# Reading a nanobody interface with a reelin-like protein

The starting design is a 116-residue nanobody that lays its CDR2 along exposed strands of a reelin-like protein from Asterias, with CDR3 and the framework supporting it.

Target sequence: MMGTRLDVIPECTTEEASSLLISMVCGRDALPLHTVSSDLMFVLQIGSTTIDNPSYSVKAILLQYTVNNAINWHLIESHDLVDYQRAQRLSYSLPTRAKGRAVRFRWWQPQHDGPGNDQWVIDNIQLVMLRSHMLNRYHQ

Starting nanobody: EVQLVESGGGLVQAGGSLGLSCSASGLTTSDYNTGWYRQAPGKQREFVARILIGGFLAYADTVKGRFTISRDNAKNTVYLQMNSLKPEDTAVYYCSSKNYGGLRYWGQGTLVTVSS

Folding the sequences together gives this model.
Amino acid sequence: MMGTRLDVIPECTTEEASSLLISMVCGRDALPLHTVSSDLMFVLQIGSTTIDNPSYSVKAILLQYTVNNAINWHLIESHDLVDYQRAQRLSYSLPTRAKGRAVRFRWWQPQHDGPGNDQWVIDNIQLVMLRSHMLNRYHQ
Amino acid sequence: EVQLVESGGGLVQAGGSLGLSCSASGLTTSDYNTGWYRQAPGKQREFVARILIGGFLAYADTVKGRFTISRDNAKNTVYLQMNSLKPEDTAVYYCSSKNYGGLRYWGQGTLVTVSS
Repeated sequence: MMGTRLDVIPECTTEEASSLLISMVCGRDALPLHTVSSDLMFVLQIGSTTIDNPSYSVKAILLQYTVNNAINWHLIESHDLVDYQRAQRLSYSLPTRAKGRAVRFRWWQPQHDGPGNDQWVIDNIQLVMLRSHMLNRYHQ
Repeated sequence: EVQLVESGGGLVQAGGSLGLSCSASGLTTSDYNTGWYRQAPGKQREFVARILIGGFLAYADTVKGRFTISRDNAKNTVYLQMNSLKPEDTAVYYCSSKNYGGLRYWGQGTLVTVSS
């Protein structure tokens, strides 16, 4: 079953704030009551067929989350260029502290070698949501 | 010196299950993204699963739902439970650990053979 891309979910939008930052924001309000995020999925490819800089880990794409309205951002993973030269679909099961109504995600590249270098693509972003009372019950 | 030692490989029939372990020394697995890659003969090494510093679990599409990664911090060990095994899962499985900005460490590998 193909998941829904983020940009087809009315409560969530993706935003390219610059060539170095893409963020996912689910409304200005928190997600609906009784729903929580459970899995994040996306496709990532880093680098260009014509560019020779994929070996530096400091040029990685950072995936981060926040649960306090972007006051603090916490690292999920650093995606190094050498590991993602081919497009890869990733699926993340979220830990309890990231399973909130107010979770936001961002992908960003804090360092790069300037225009035309260190390009990256994110596609097919899906956030799987579950009703919260189902998550609180082991005996149903 | 960092060492990652895999164990648990072997021969198993299709549809069966197998558990792999990766014991680490010289690093604390909760400070690293630690996980599994595999390489079949004649193919490139590919990502399988990893458990992240923050407690996130990441899986390749080809194994999601069949494989489960976990960590025991007291034993400094990462586990890969493989269920519903297929002949396509036959490979040498490597444990790997990496933190942000650091080098990637590799184990020596353990062979998993899934017969039809």

All structures and binding effects here are computed predictions, not measurements. Numbering runs sequentially along each chain rather than following an antibody scheme.

The binder's Leu57 and Tyr59 form backbone hydrogen bonds with target Ser93 and Ser91, while its Leu52 and Phe56 meet a largely nonpolar patch around target Ile76 and Tyr92. Salt bridges surround this region. Each mutant is compared with the parent sequence, the best design so far.

## Mutant 1

The binder's Phe56, in CDR2, nestles among target Tyr65, Ile76, Tyr92, Leu94, Pro95 and Ala98. After changing phenylalanine 56 to tyrosine, how well does this binder bind?

Probably far less well. The model finds no reliable placement for it. The added hydroxyl may crowd this largely nonpolar pocket or be buried without a partner.

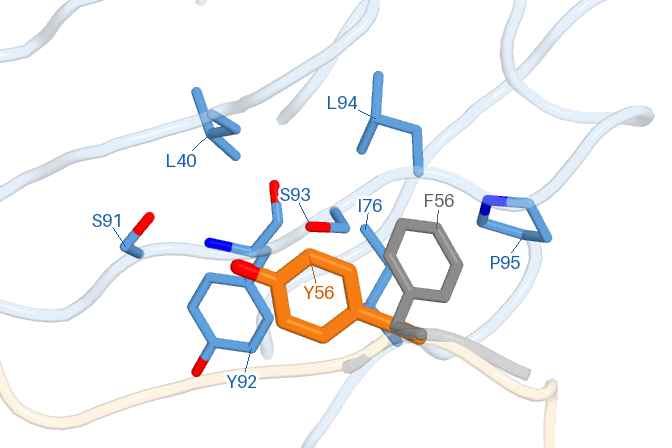
Phenylalanine 56 to tyrosine, overlaid on the parent's pose near target Ile76, Tyr92 and Leu94, with the old side chain gray, the new one orange and target residues blue. Only one of the repeated predictions is pictured each time, with dashes for its possible hydrogen bonds; a bond that most other predictions lack is treated as absent in the text.

## Mutant 2

The binder's Leu57, in CDR2, pairs its backbone with that of target Ser93. Is the leucine 57 to threonine variant a weaker or stronger partner?

Much weaker, the prediction suggests, and its position on the target is uncertain. Threonine can make the same backbone bond, so the contacts do not explain the loss.

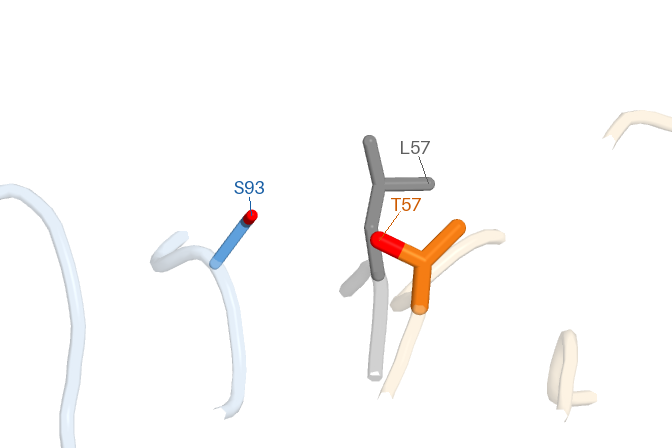
Leucine 57 to threonine, beside target Ser93.

## Mutant 3

The binder's Arg50, in CDR2, forms a salt bridge with target Glu77 and a hydrogen bond with Tyr84. Does the arginine 50 to phenylalanine variant hold on more tightly?

Seemingly not; its predicted grip loosens, and no dependable complex emerges. A phenyl ring can supply neither interaction, probably leaving the target's acid uncompensated.

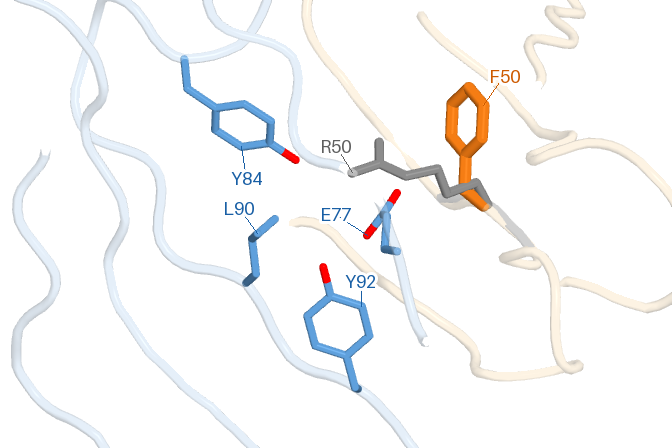
Arginine 50 to phenylalanine, overlaid on the parent's pose near target Glu77 and Tyr84.

## Mutant 4

The binder's Lys98, in CDR3, forms a salt bridge with target Asp80. Is lysine 98 to alanine something I'd regret ordering?

Probably; predicted binding gets worse, with no trustworthy pose. Alanine has neither the reach nor the charge to engage that aspartate, which likely accounts for the cost.

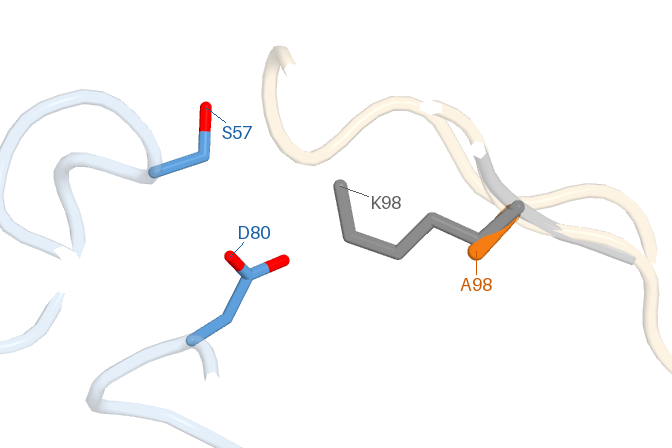
Lysine 98 to alanine, overlaid on the parent's pose near target Asp80.

## Mutant 5

The binder's Gly55, in CDR2, grazes target Pro95 and Arg97, while its Tyr100, in CDR3, rests against Leu75 and Ser78. After changing glycine 55 to aspartate and tyrosine 100 to lysine, how well does it bind?

Better, by prediction, and this becomes the parent sequence. Asp55 forms a salt bridge with target Arg97, while Lys100 makes no lasting contact. The new charge pair is a plausible cause, but neither substitution is tested alone.

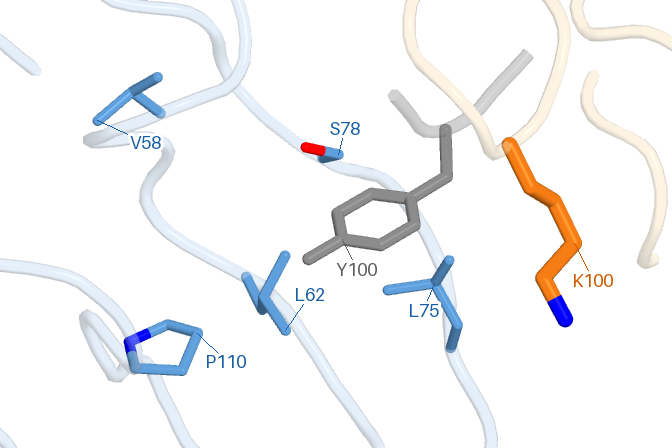
Tyrosine 100 to lysine, near target Leu75 and Ser78.

## Mutant 6

The binder's Leu52, in CDR2, fits against target Ile76, Glu77 and Tyr92. Is the leucine 52 to phenylalanine variant a weaker or stronger partner?

Far weaker, it appears from the model, which cannot place it with confidence. Both residues are hydrophobic, so the likely problem is shape: a broad, rigid ring may not fit where leucine does.

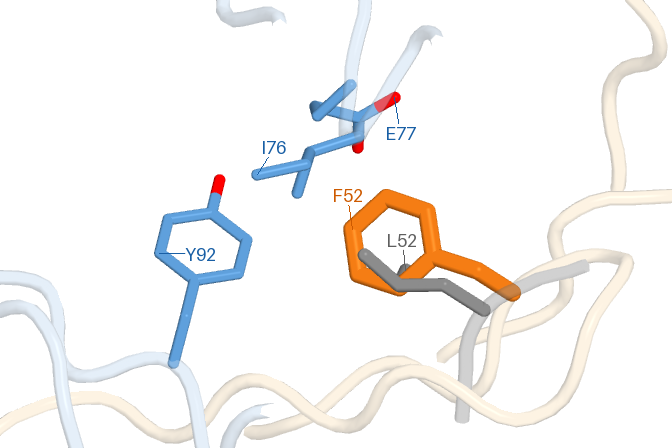
Leucine 52 to phenylalanine, near target Ile76, Glu77 and Tyr92.

## Mutant 7

The binder's Asn33, in CDR1, only brushes target Glu77, which Leu52 touches along with Ile76 and Tyr92. Does changing asparagine 33 to aspartate and leucine 52 to aspartate tighten the hold?

Seemingly not; the predicted grip loosens greatly and the pose is unresolved. Two new acids near target Glu77 could repel it, and leucine's nonpolar surface is gone. Their separate costs are unknown.

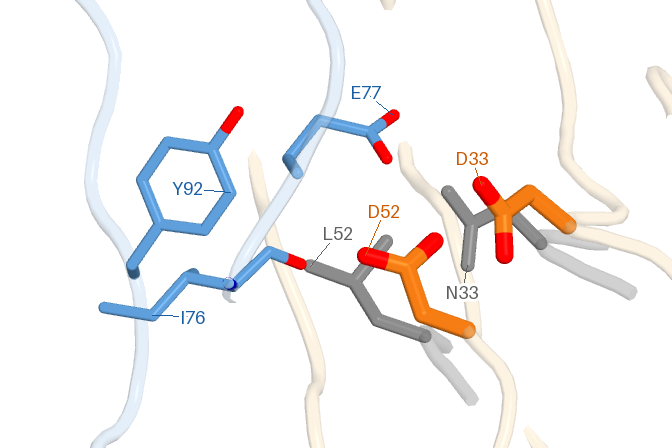
Asparagine 33 and leucine 52 to aspartate, near target Ile76, Glu77 and Tyr92.

## Mutant 8

The binder's Lys100, in CDR3, has no persistent partner on the target. Is lysine 100 to glutamate something I'd regret ordering?

No, it improves predicted binding and joins the parent sequence. Glu100 lies against target Leu75, perhaps using the nonpolar stem of its side chain. It gains no salt bridge, so the contacts do not show why reversing the charge helps.

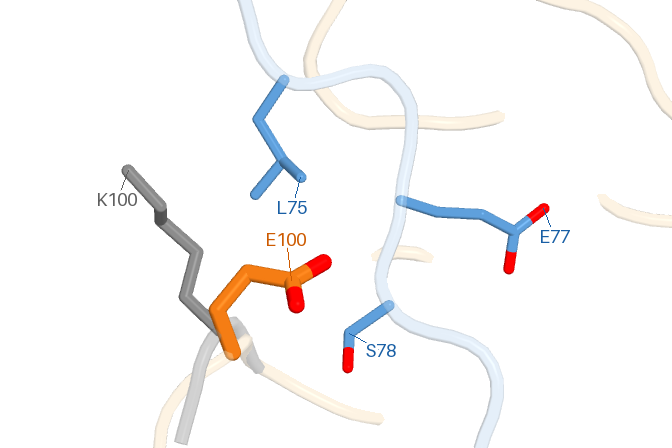
Lysine 100 to glutamate, near target Leu75, Glu77 and Ser78.

## Mutant 9

In CDR2, the binder's Arg50 bonds with target Glu77 and Tyr84, and Leu52 contacts Ile76, Glu77 and Tyr92. After changing arginine 50 to glutamine and leucine 52 to phenylalanine, how well does it bind?

Probably far less well, with no convincing modelled complex. Glutamine cannot keep the salt bridge, but Phe52 alone already causes a large predicted loss, so glutamine's share is unclear.

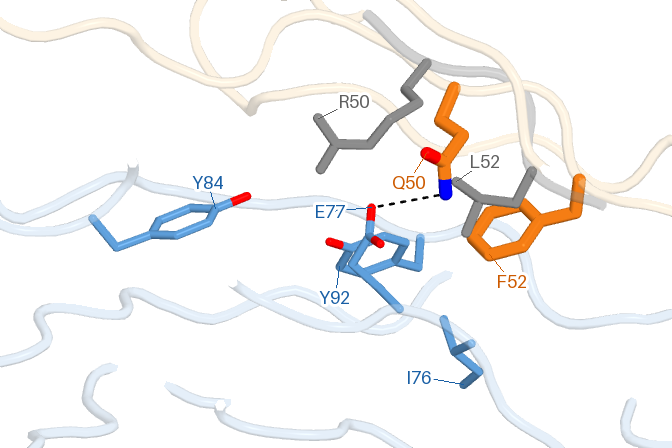
Arginine 50 to glutamine and leucine 52 to phenylalanine, near target Ile76, Glu77, Tyr84 and Tyr92.

## Mutant 10

The binder's Ala58, in CDR2, touches target Tyr92, and its Lys98 pairs with Asp80. Does changing alanine 58 to arginine and lysine 98 to tyrosine make a weaker or stronger partner?

A much weaker one, the calculation suggests, with no settled pose. Arginine may be too bulky beside the target's strand, and tyrosine gives up a charge pair. Either or both could be responsible.

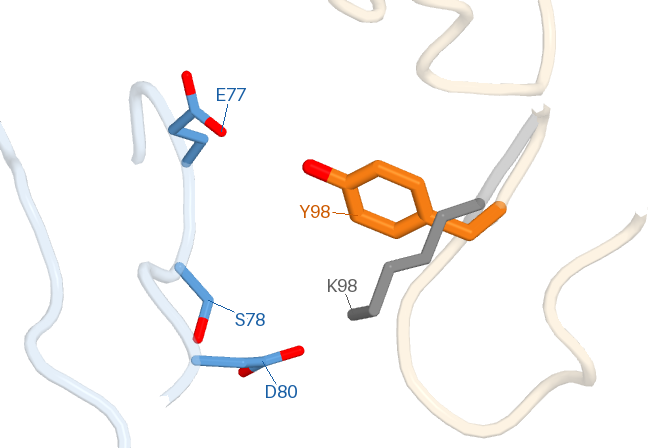
Lysine 98 to tyrosine, overlaid on the parent's pose near target Glu77, Ser78 and Asp80.

## Mutant 11

The binder's Asp55 and Lys98 form salt bridges with target Arg97 and Asp80, respectively. Does changing aspartate 55 to glutamate and lysine 98 to tyrosine tighten the hold?

Seemingly not; the predicted grip is far looser and the placement doubtful. Glutamate keeps its charge, so suspicion falls on losing the lysine, as in mutants 4 and 10. The longer acid may also contribute.

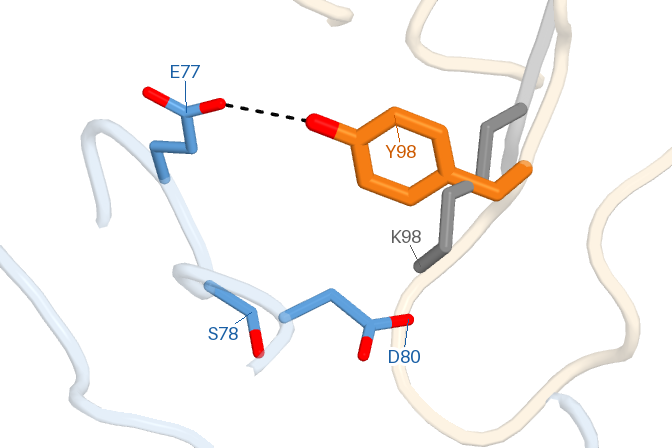
Lysine 98 to tyrosine, near target Glu77, Ser78 and Asp80.

## Mutant 12

The binder's Arg50 engages target Glu77 and Tyr84, while Phe56 occupies the pocket around Ile76, Tyr92 and Leu94. Would I regret ordering arginine 50 to tryptophan with phenylalanine 56 to threonine?

Probably; predicted binding gets much worse, and the model offers no credible arrangement. Tryptophan removes the charge and threonine likely leaves the pocket underfilled, though the two effects cannot be separated.

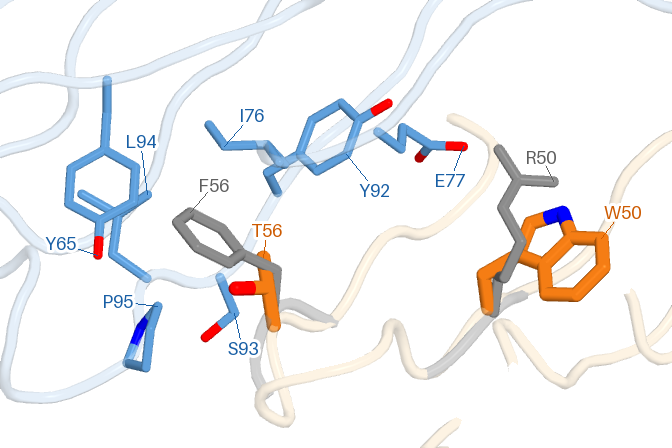
Arginine 50 to tryptophan and phenylalanine 56 to threonine, overlaid on the parent's pose near target Ile76, Glu77, Tyr92 and Leu94.

## Mutant 13

The binder's Ala58 sets its methyl group against target Tyr92. After changing alanine 58 to threonine, how well does it bind?

Less well, by prediction. Thr58 keeps that contact and adds a hydrogen bond to the backbone of target Ser91. However, the binder's Gln44, Phe47 and Asp55 lose their respective contacts with target Arg86, Leu90 and Arg97. Satisfying the hydroxyl may shift the binder, costing more than one bond repays.

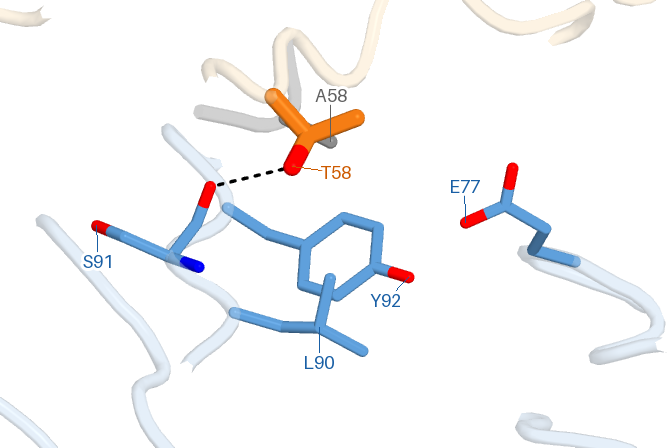
Alanine 58 to threonine, near target Leu90, Ser91 and Tyr92.

## Mutant 14

The binder's Gly54, in CDR2, hydrogen-bonds through its backbone to target Arg97, and Glu100 touches Leu75. Does changing glycine 54 to tyrosine and glutamate 100 to valine make a weaker or stronger partner?

A far weaker one, the model indicates. Both new side chains touch target Leu75, the backbone bond survives, and the binder's Lys64 regains a hydrogen bond to target Ser91. Yet the binder's Gln44, Phe47 and Arg50 let go of target Arg86, Leu90 and Tyr84. Added bulk near Leu75 may tilt the nanobody, but neither substitution can be singled out.

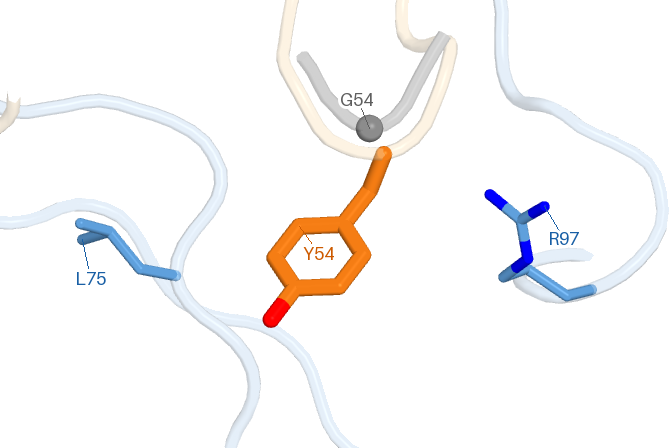
Glycine 54 to tyrosine, near target Leu75 and Arg97.

## Mutant 15

The parent sequence still has Ala58 against target Tyr92. Does the alanine 58 to valine variant hold on more tightly?

Seemingly yes; predicted binding improves, and valine is carried forward. Val58 reaches both target Leu90 and Tyr92, and the binder's Lys64 recovers its hydrogen bond to target Ser91. Valine resembles threonine in shape but has a methyl in place of the hydroxyl, suggesting that this spot rewards a little more nonpolar surface.

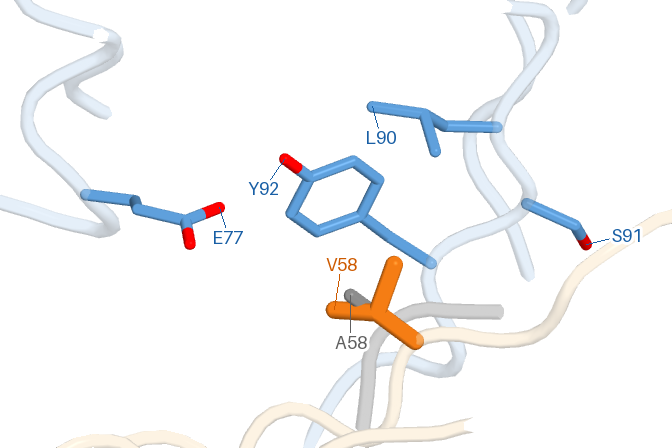
Alanine 58 to valine, near target Leu90, Ser91 and Tyr92.

## Mutant 16

The binder's Val58 now sits against target Leu90 and Tyr92. Is valine 58 to tryptophan something I'd regret ordering?

Probably; predicted binding falls sharply and no pose can be trusted. The double ring likely overfills a space that suits valine, pushing the paired backbones apart.

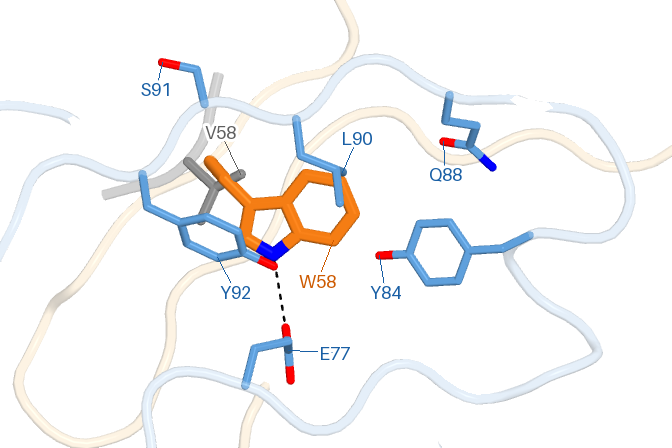
Valine 58 to tryptophan, near target Tyr84, Leu90 and Tyr92.

## The resulting design

Mutant 15 is the best overall, carrying glycine 55 to aspartate, alanine 58 to valine and tyrosine 100 to glutamate.

Final nanobody: EVQLVESGGGLVQAGGSLGLSCSASGLTTSDYNTGWYRQAPGKQREFVARILIGDFLVYADTVKGRFTISRDNAKNTVYLQMNSLKPEDTAVYYCSSKNEGGLRYWGQGTLVTVSS

It is predicted to bind far better than the starting design, with moderate confidence in its interface. The salt bridge from its Asp55 to target Arg97 is not among the final contacts, so that interaction remains uncertain.

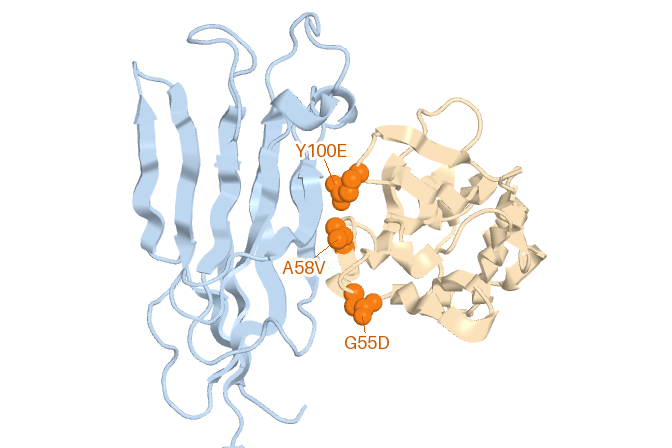
The final complex, with the target pale blue, the binder pale orange and the side chains that differ from the start as orange spheres.

## What this target wants

The predictions favor a closely fitted nonpolar core in CDR2: phenylalanine at binder position 56 for the pocket around target Ile76, Tyr92 and Leu94, leucine at 52, and valine at 58 against target Leu90 and Tyr92. They also favor keeping Leu57, which with Tyr59 pairs with the target's backbone.

Around that core, they favor positive side chains facing the target's acids, with binder Arg50 at Glu77 and Lys98 at Asp80. The binder's Asp61, Lys64 and Arg104 also form salt bridges, but go untested. Glutamate is preferred to lysine at 100, while support for Asp55 and Gly54 comes only from paired substitutions.

The models argue against removing those positive charges at 50 and 98, adding hydroxyls at 56 or 58, and forcing large rings into 52 or 58. A new contact seems to help only when the rest of the interface can stay in place.